# Substitutions in a minibinder against a DUF6993 domain-containing protein

The binder covered a surface of β-strands and adjoining loops on a DUF6993 domain-containing protein from Microbacteriaceae. The target sequence may represent a single domain of that protein, and the starting design was a helical minibinder of 78 residues.

Target: MAFVPGGTAQQNLPIFAQTVASVWSGPDQVHGRAYIDALVADGFSKADMQVTNDETTIGRAVESLQFSVRLGDECLIGQVGPTIASPVTEVAPGLVSGGCLIGQTRPINW

Starting design: MKKILKKILKKIAKKLGEEEDEDYHEAMEEEVEQVADDEILTKEQIFRFVQNFASQMGLGNYEELRKYFDKFYKEVVQ

This is the structural model for those sequences.
Amino acid sequence: MAFVPGGTAQQNLPIFAQTVASVWSGPDQVHGRAYIDALVADGFSKADMQVTNDETTIGRAVESLQFSVRLGDECLIGQVGPTIASPVTEVAPGLVSGGCLIGQTRPINW
Amino acid sequence: MKKILKKILKKIAKKLGEEEDEDYHEAMEEEVEQVADDEILTKEQIFRFVQNFASQMGLGNYEELRKYFDKFYKEVVQ
């Protein structure tokens, strides 16, 4: 699968899902940076991405790590976690406020 | 939309035994306040918000939260 330049979220869902599954199969299953970096390597723009924190407020690994890429008015959404049997990947509507994920996200500053 | 989010999160707090957890409720108020007033969210977008919030607080697992959420969403939105 390959990134579809100028493509919709639906057109890019196959490569998005493939990349998420690849990171999940490796040592960084619940590390947000790994998903962001892999998606950048595919050709997705970091400026269009969001990701949630790797750790809880007390420094434990989270049960749910979410990340996203906004393409036009739609979003590619990924979700992984230690109690989630396999990655969830989907297309969803973009937020009225912009971006894809509501609630707390972490800065993508690398 | 903020009222719906708060009602669902309060019901989840009660179900998980966190009804009197001041840190939970303070964090809830802060995160819900950041949602735009004109935002229109699908049921699944609300679930992802609830799951992300609960995960940050170290509460619940995916299957447990899905079950409680589906029940409470019907109670609050219906």
């Amino acid at each position: 699968m390959a990134f579809v330049p100028g493509g919709t979220a639906q057109q890019n869902l196959p490569i998005f899902a493939q990349t998420v599954a690849s990171v999940w199969s490796g040592p960084d299953q619940v590390h947000g940076r790994a998903y962001i970096d892999a998606l950048v390597a595919d050709g997705f723009s970091k400026a269009d991405m969001q990701v949630t924190n790797d750790e809880t407020t007390i420094g434990r690994a989270v049960e749910s790590l979410q990340f996203s890429v906004r393409l036009g008015d739609e979003c590619l959404i990924g979700q992984v976690g230690p109690t989630i049997a396999s990655p969830v990947t989907e297309v969803a509507p973009g937020l009225v406020s912009g971006g894809c994920l509501i609630g707390q996200t972490r800065p993508i500053n690398w | 939309m903020k009222k719906i989010l708060k009602k669902i999160l309060k019901k989840i707090a009660k179900k998980l035994g966190e009804e009197e957890d001041e840190d939970y409720h303070e964090a809830m108020e802060e995160e819900v306040e950041q949602v735009a007033d004109d935002e229109i969210l699908t049921k699944e977008q609300i679930f992802r918000f609830v799951q992300n919030f609960a995960s940050q607080m170290g509460l619940g697992n995916y299957e447990e939260l899905r079950k409680y959420f589906d029940k409470f969403y019907k109670e609050v939105v219906q």

The binder's third helix lay across target strand residues Q66, I77, Q79 and E90, and reached the target loops around T57, S64 and I102. The binder loop before this helix met target L95, V96 and S97, while the segment after it met target T83 and I84.

All structures and binding effects described here are computational estimates that await experimental testing. Each variant was built on and compared with the current lead, initially the starting design. Substitutions always refer to the binder.

## 1. R48L

Binder R48, in helix 3, lay against target Q66 and I77 and formed a salt bridge with E90. Leucine was predicted to stabilize the complex, and this variant became the current lead. L48 gave up the salt bridge but kept the packing and a backbone hydrogen bond to target Q66. A compact nonpolar side chain may suit the surface around I77 better than a long charged one.

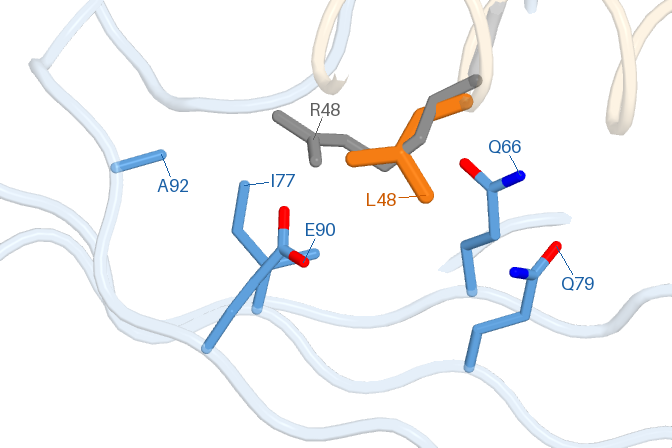
R48L beside target Q66, I77 and E90, with the old side chain in gray, the new one in orange and target residues in blue. Dashes in these pictures mark polar contacts in a single prediction; the text follows the consensus of the predictions, so the two can differ.

## 2. Q45F/S55L/Y62G

In helix 3, Q45 hydrogen-bonded to the target backbone at P93, as S55 did at E63 and S64. Binder Y62, in helix 4, rested on target I84. The variant ranked far lower and was discarded. Its placement on the target was too uncertain to assign new contacts, although removing polar anchors together with an aromatic contact plausibly undermined docking.

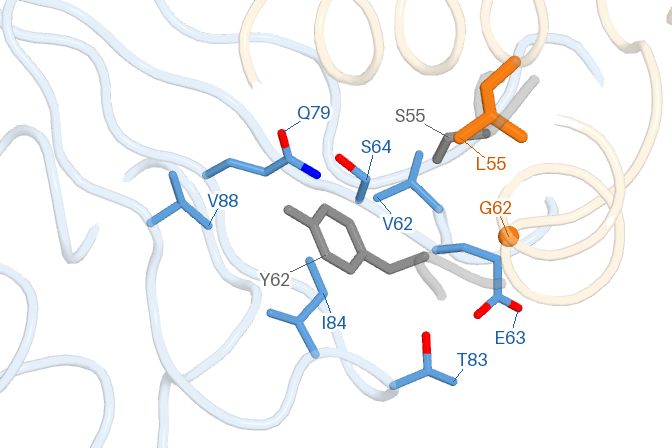
S55L and Y62G with target E63, S64, T83 and I84.

## 3. E39V/Q51N/G60K

Loop residue E39 contacted target L95 and hydrogen-bonded to V96 and S97. Helix 3 residue Q51 touched target S64, and loop residue G60 grazed target E63. This combination came out far behind in the prediction. N51 hydrogen-bonded to target S64 and Q79, but binder V39 and K60 made only marginal contact. Losing the glutamate's interactions may have outweighed the gain.

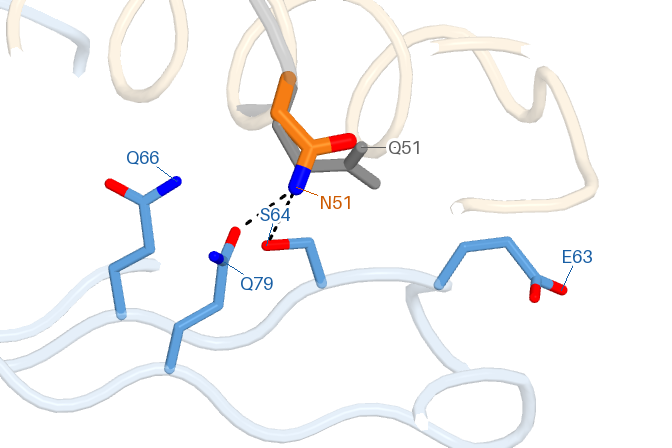
Q51N with target S64, Q66 and Q79.

## 4. L48F/G60H

Binder L48 sat against target Q66 and I77, while G60 lay at the fringe near target E63. The pair was predicted to destabilize the complex greatly. F48 additionally reached target Q79, V88 and E90, and binder H60 stayed peripheral. The ring may have been too bulky for this site, although its effect was not isolated.

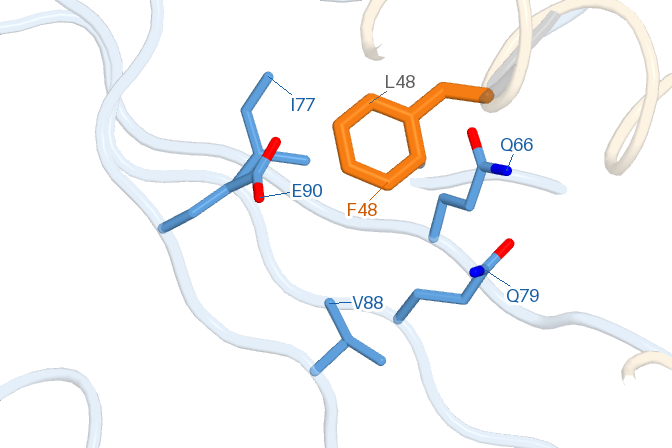
L48F with target Q66, I77, Q79, V88 and E90.

## 5. E31F/F49L

E31, in helix 2, brushed target G103 and Q104, and F49, in helix 3, covered target I102 and G103. The variant ranked lower. F31 made little contact, and L49 retained only target I102. Binder L41 also lost I102, and binder N52 exchanged its hydrogen bond to target Q104 for one to I102, suggesting that packing around this loop had shifted unfavorably.

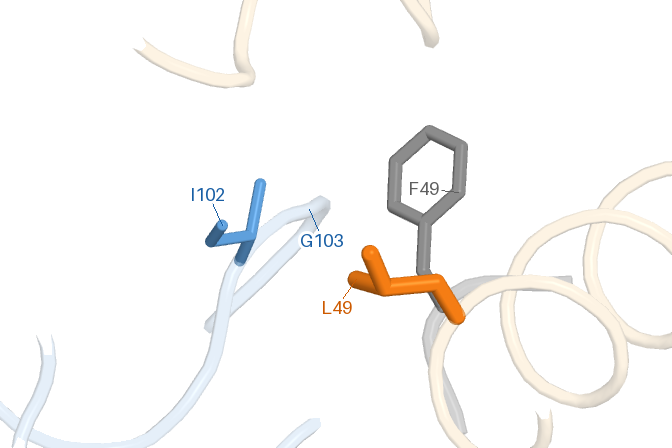
F49L with target I102 and G103.

## 6. E31N/D38I/E44K

Binder E31 and loop residue D38 lightly touched target G103/Q104 and V96, respectively, while E44 in helix 3 lay near the like-charged target E90. In the prediction, the variant came out behind. N31 remained marginal, I38 met target V96 and K44 met target E90. These apparently favorable contacts did not explain the result, though binder N52 lost contact with target T52.

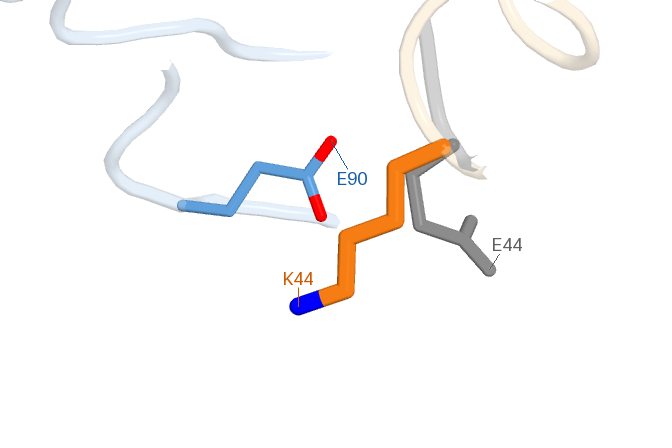
E44K with target E90.

## 7. D38N/Q45R/N52K

D38 skimmed target V96, and Q45 contacted target A92 and the P93 backbone. N52, in helix 3, touched target T52 and hydrogen-bonded to the Q104 backbone. The variant ranked higher and became the current lead.

N38 remained peripheral, while the longer side chains kept their predecessors' contacts. R45 added target I77 and a hydrogen bond to the C100 backbone, and K52 added target Q66. Long hydrogen-bond donors probably suit these exposed backbone carbonyls, but no single substitution could be credited.

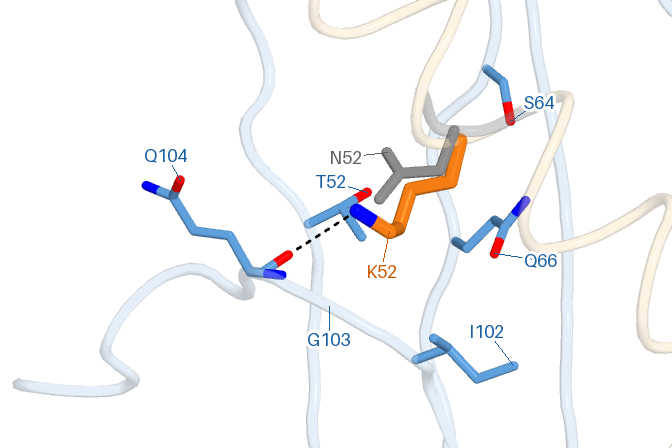
N52K with target T52, Q66 and Q104.

## 8. D21G/Q56F/N61S

Loop residue D21 had no persistent target contact. Q56, in helix 3, shared a backbone hydrogen bond with target T57, and loop residue N61 touched target E63 and T83. A large destabilization of the complex was predicted. F56 gained packing against target N53, T56 and T57, but S61 only grazed target E63, and binder Y62 lost its hydrogen bond to target T83. Those losses, or added flexibility at the noncontacting G21, may have been responsible.

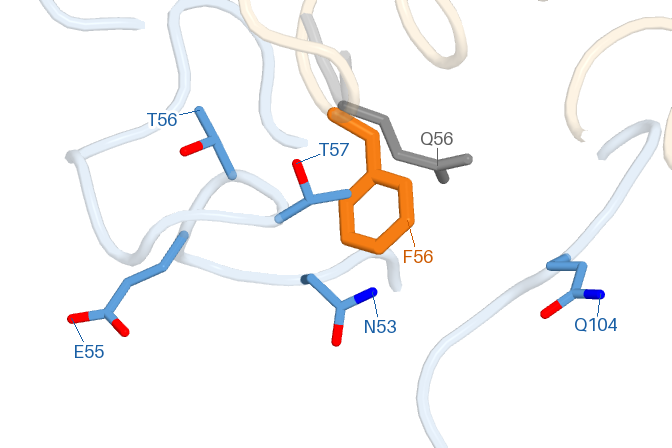
Q56F with target N53, T56 and T57.

## 9. E39D

Binder E39 lay along target L95 and V96 and hydrogen-bonded to the V96 backbone. Aspartate ranked lower. D39 added hydrogen bonds to target S97, but both it and binder A36 lost packing against target V96. With the charge unchanged, this suggested that glutamate's reach and packing mattered more than extra hydrogen bonds.

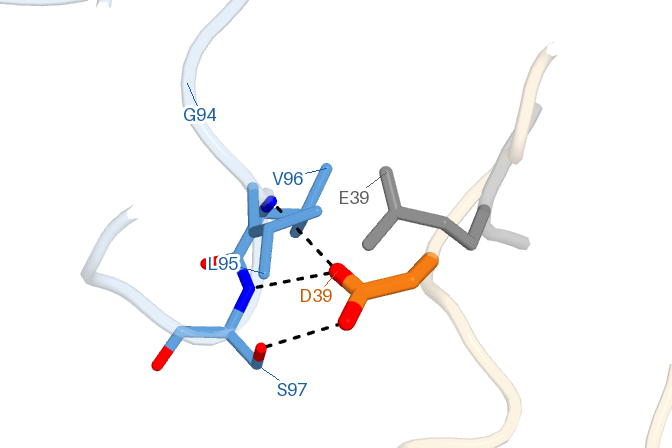
E39D with target L95, V96 and S97.

## 10. Q56F/M57Y

At the end of helix 3, Q56 held target T57 through a backbone hydrogen bond, and M57 scarcely reached the same residue. The pair came out ahead in the prediction and was carried forward in the current lead. F56 kept the bond and spread over target N53, E55, T56 and T57, while binder Y57 settled against T57. The rings probably covered this loop more fully. Neither was tested alone, but the result suggested that the penalty in variant 8 was not inherent to F56.

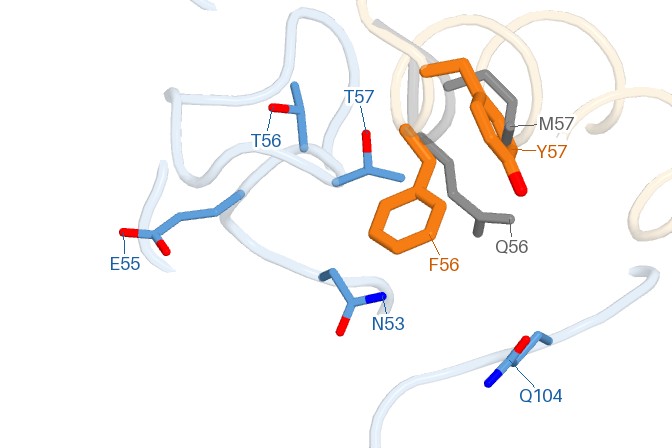
Q56F/M57Y with target N53, E55, T56 and T57.

## 11. D21G

D21 lay in a binder loop with no lasting target contact. Glycine was predicted to destabilize the complex. G21 likewise made no steady contact, so the interface offered no clear explanation. Glycine may have loosened the binder's fold, which could also have contributed in variant 8.

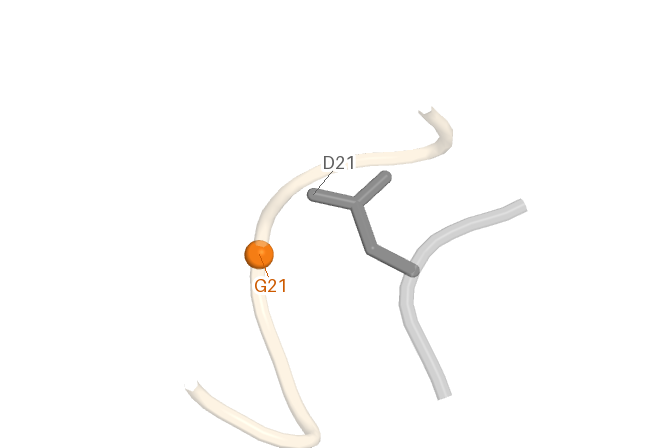
D21G, with the old binder overlaid on the new pose and no target residue near enough to draw.

## 12. F49I

Binder F49 rested against target I102. With isoleucine in its place, the design fell far behind in the prediction. I49 still touched I102, but binder L41 lost that contact, and binder E31 lost its hold on target Q104. L41 had also disengaged in the variant containing F49L, suggesting that the ring organized this patch in a way smaller aliphatic side chains could not.

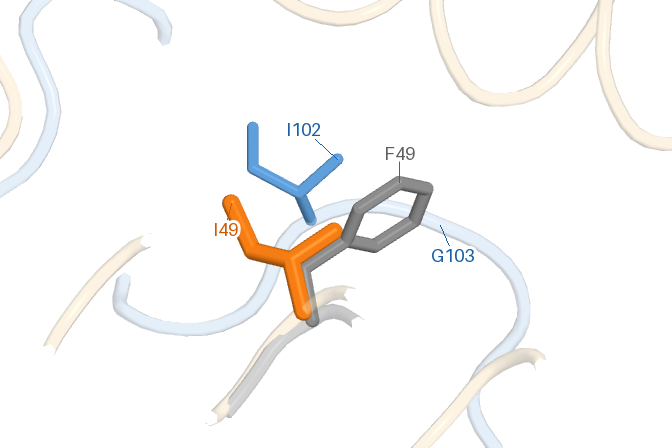
F49I with target I102 and G103.

## 13. K11E/V35I/A54S

K11 in helix 1 and A54 in helix 3 made no consistent target contact, and loop residue V35 just reached target I102. The variant ranked lower. E11 and S54 stayed off the interface, while I35 engaged I102 more fully. Binder E31 and Q34 lost packing against target G103, and binder A36 against target V96, so the added bulk may have displaced its neighbors.

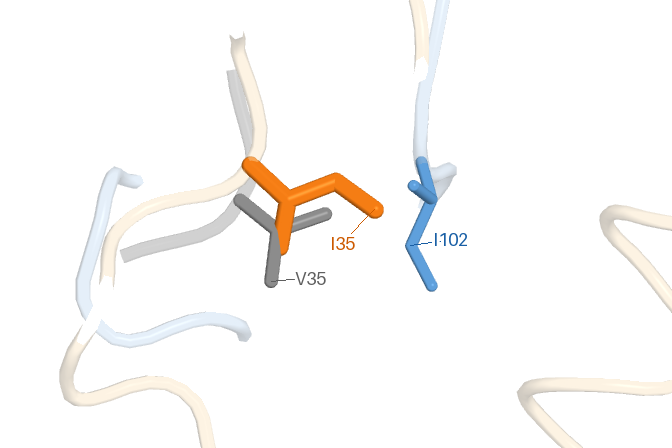
V35I with target I102.

## 14. K52R/F56W

K52 touched target T52 and hydrogen-bonded to the Q104 backbone, while F56 covered the target loop from N53 to T57. Enlarging both was predicted to destabilize the complex substantially. R52 gained target Q66 but lost the Q104 bond, and W56 traded target N53 and E55 for Q104. Either larger side chain may have fitted its site poorly.

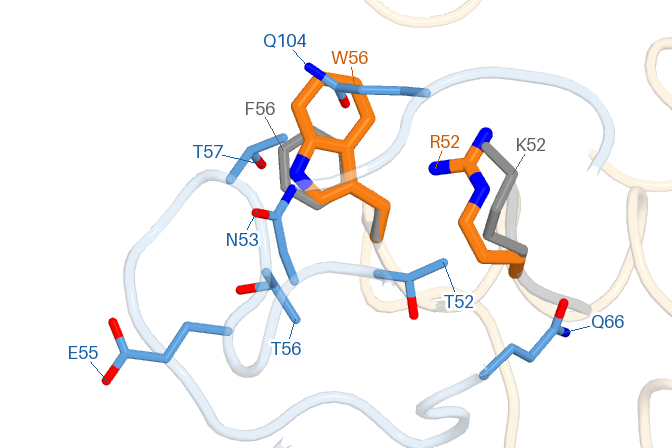
K52R/F56W with target T52, N53, E55, T57, Q66 and Q104.

## 15. V50I/N61S/K67E

Binder N61 contacted target T83, whereas V50 in helix 3 and K67 in helix 4 had no regular target partner. The prediction placed this variant behind the current lead. I50 and E67 gained no contacts, and S61 lost T83 and merely brushed target E63. As in variant 8, serine may have been too short, though neither variant isolated it.

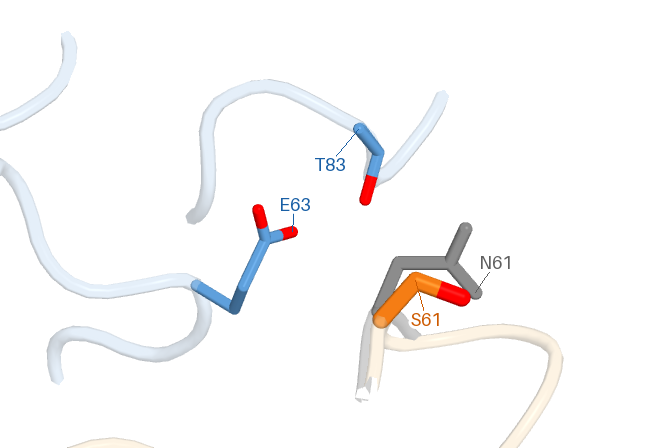
N61S with target E63 and T83.

## 16. R45F/F56N

R45 touched target A92 and hydrogen-bonded to the backbone of P93 and C100, and F56 lay over the target loop from N53 to T57. The variant ranked far lower. F45 met target L95 and I102 but could not donate those hydrogen bonds, while N56 retained only the backbone bond to target T57. The loss of polar anchoring and of loop coverage could both have contributed.

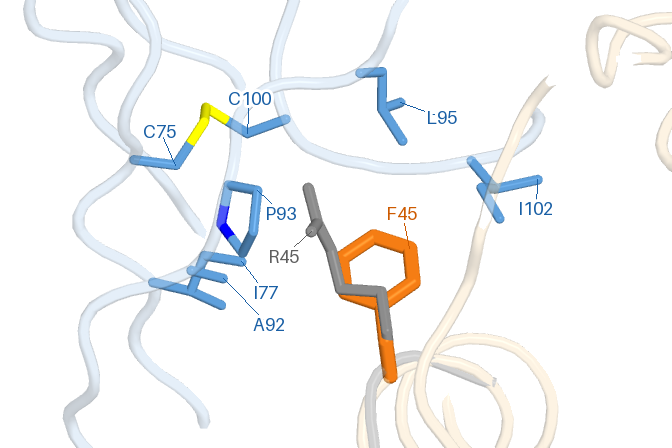
R45F with target A92, P93, L95, C100 and I102.

## Final design and target preferences

The best design overall was variant 10, carrying D38N/Q45R/R48L/N52K/Q56F/M57Y. It ranked far higher than the starting design, and its interface was predicted with confidence.

Final design: MKKILKKILKKIAKKLGEEEDEDYHEAMEEEVEQVADNEILTKERIFLFVQKFASFYGLGNYEELRKYFDKFYKEVVQ

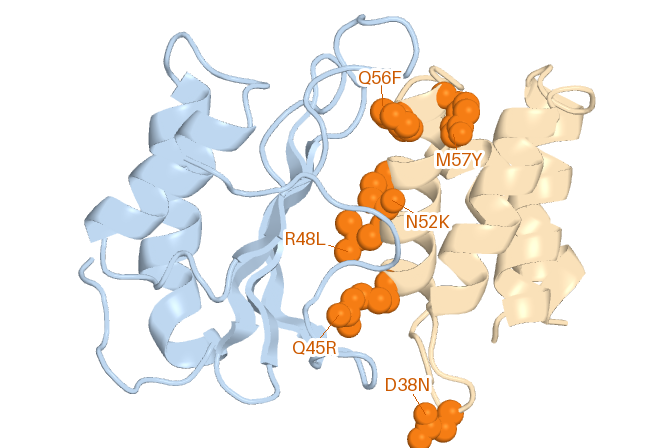
The final complex, with the target in pale blue, the binder in pale orange and side chains that differ from the start as orange spheres.

The predictions favored an interface carried mainly by binder helix 3. Single substitutions supported leucine over arginine at position 48 against target Q66 and I77, phenylalanine at 49 against target I102, and glutamate at loop position 39 along target L95 and V96. Combined substitutions supported long donors to the target backbone at binder positions 45 (arginine) and 52 (lysine), and aromatic rings at 56 (phenylalanine) and 57 (tyrosine) around target T57. More tentatively, they favored keeping binder S55, N61 and Y62.

The predictions disfavored shortening binder E39, replacing F49 with an aliphatic residue and placing glycine at 21. Combinations containing phenylalanine at 45 or 48, or arginine at 52 with tryptophan at 56, also fared poorly. Extra contacts alone were not enough, and the preferred side chains appeared to be those that matched their site in size while preserving hydrogen bonds to the target backbone.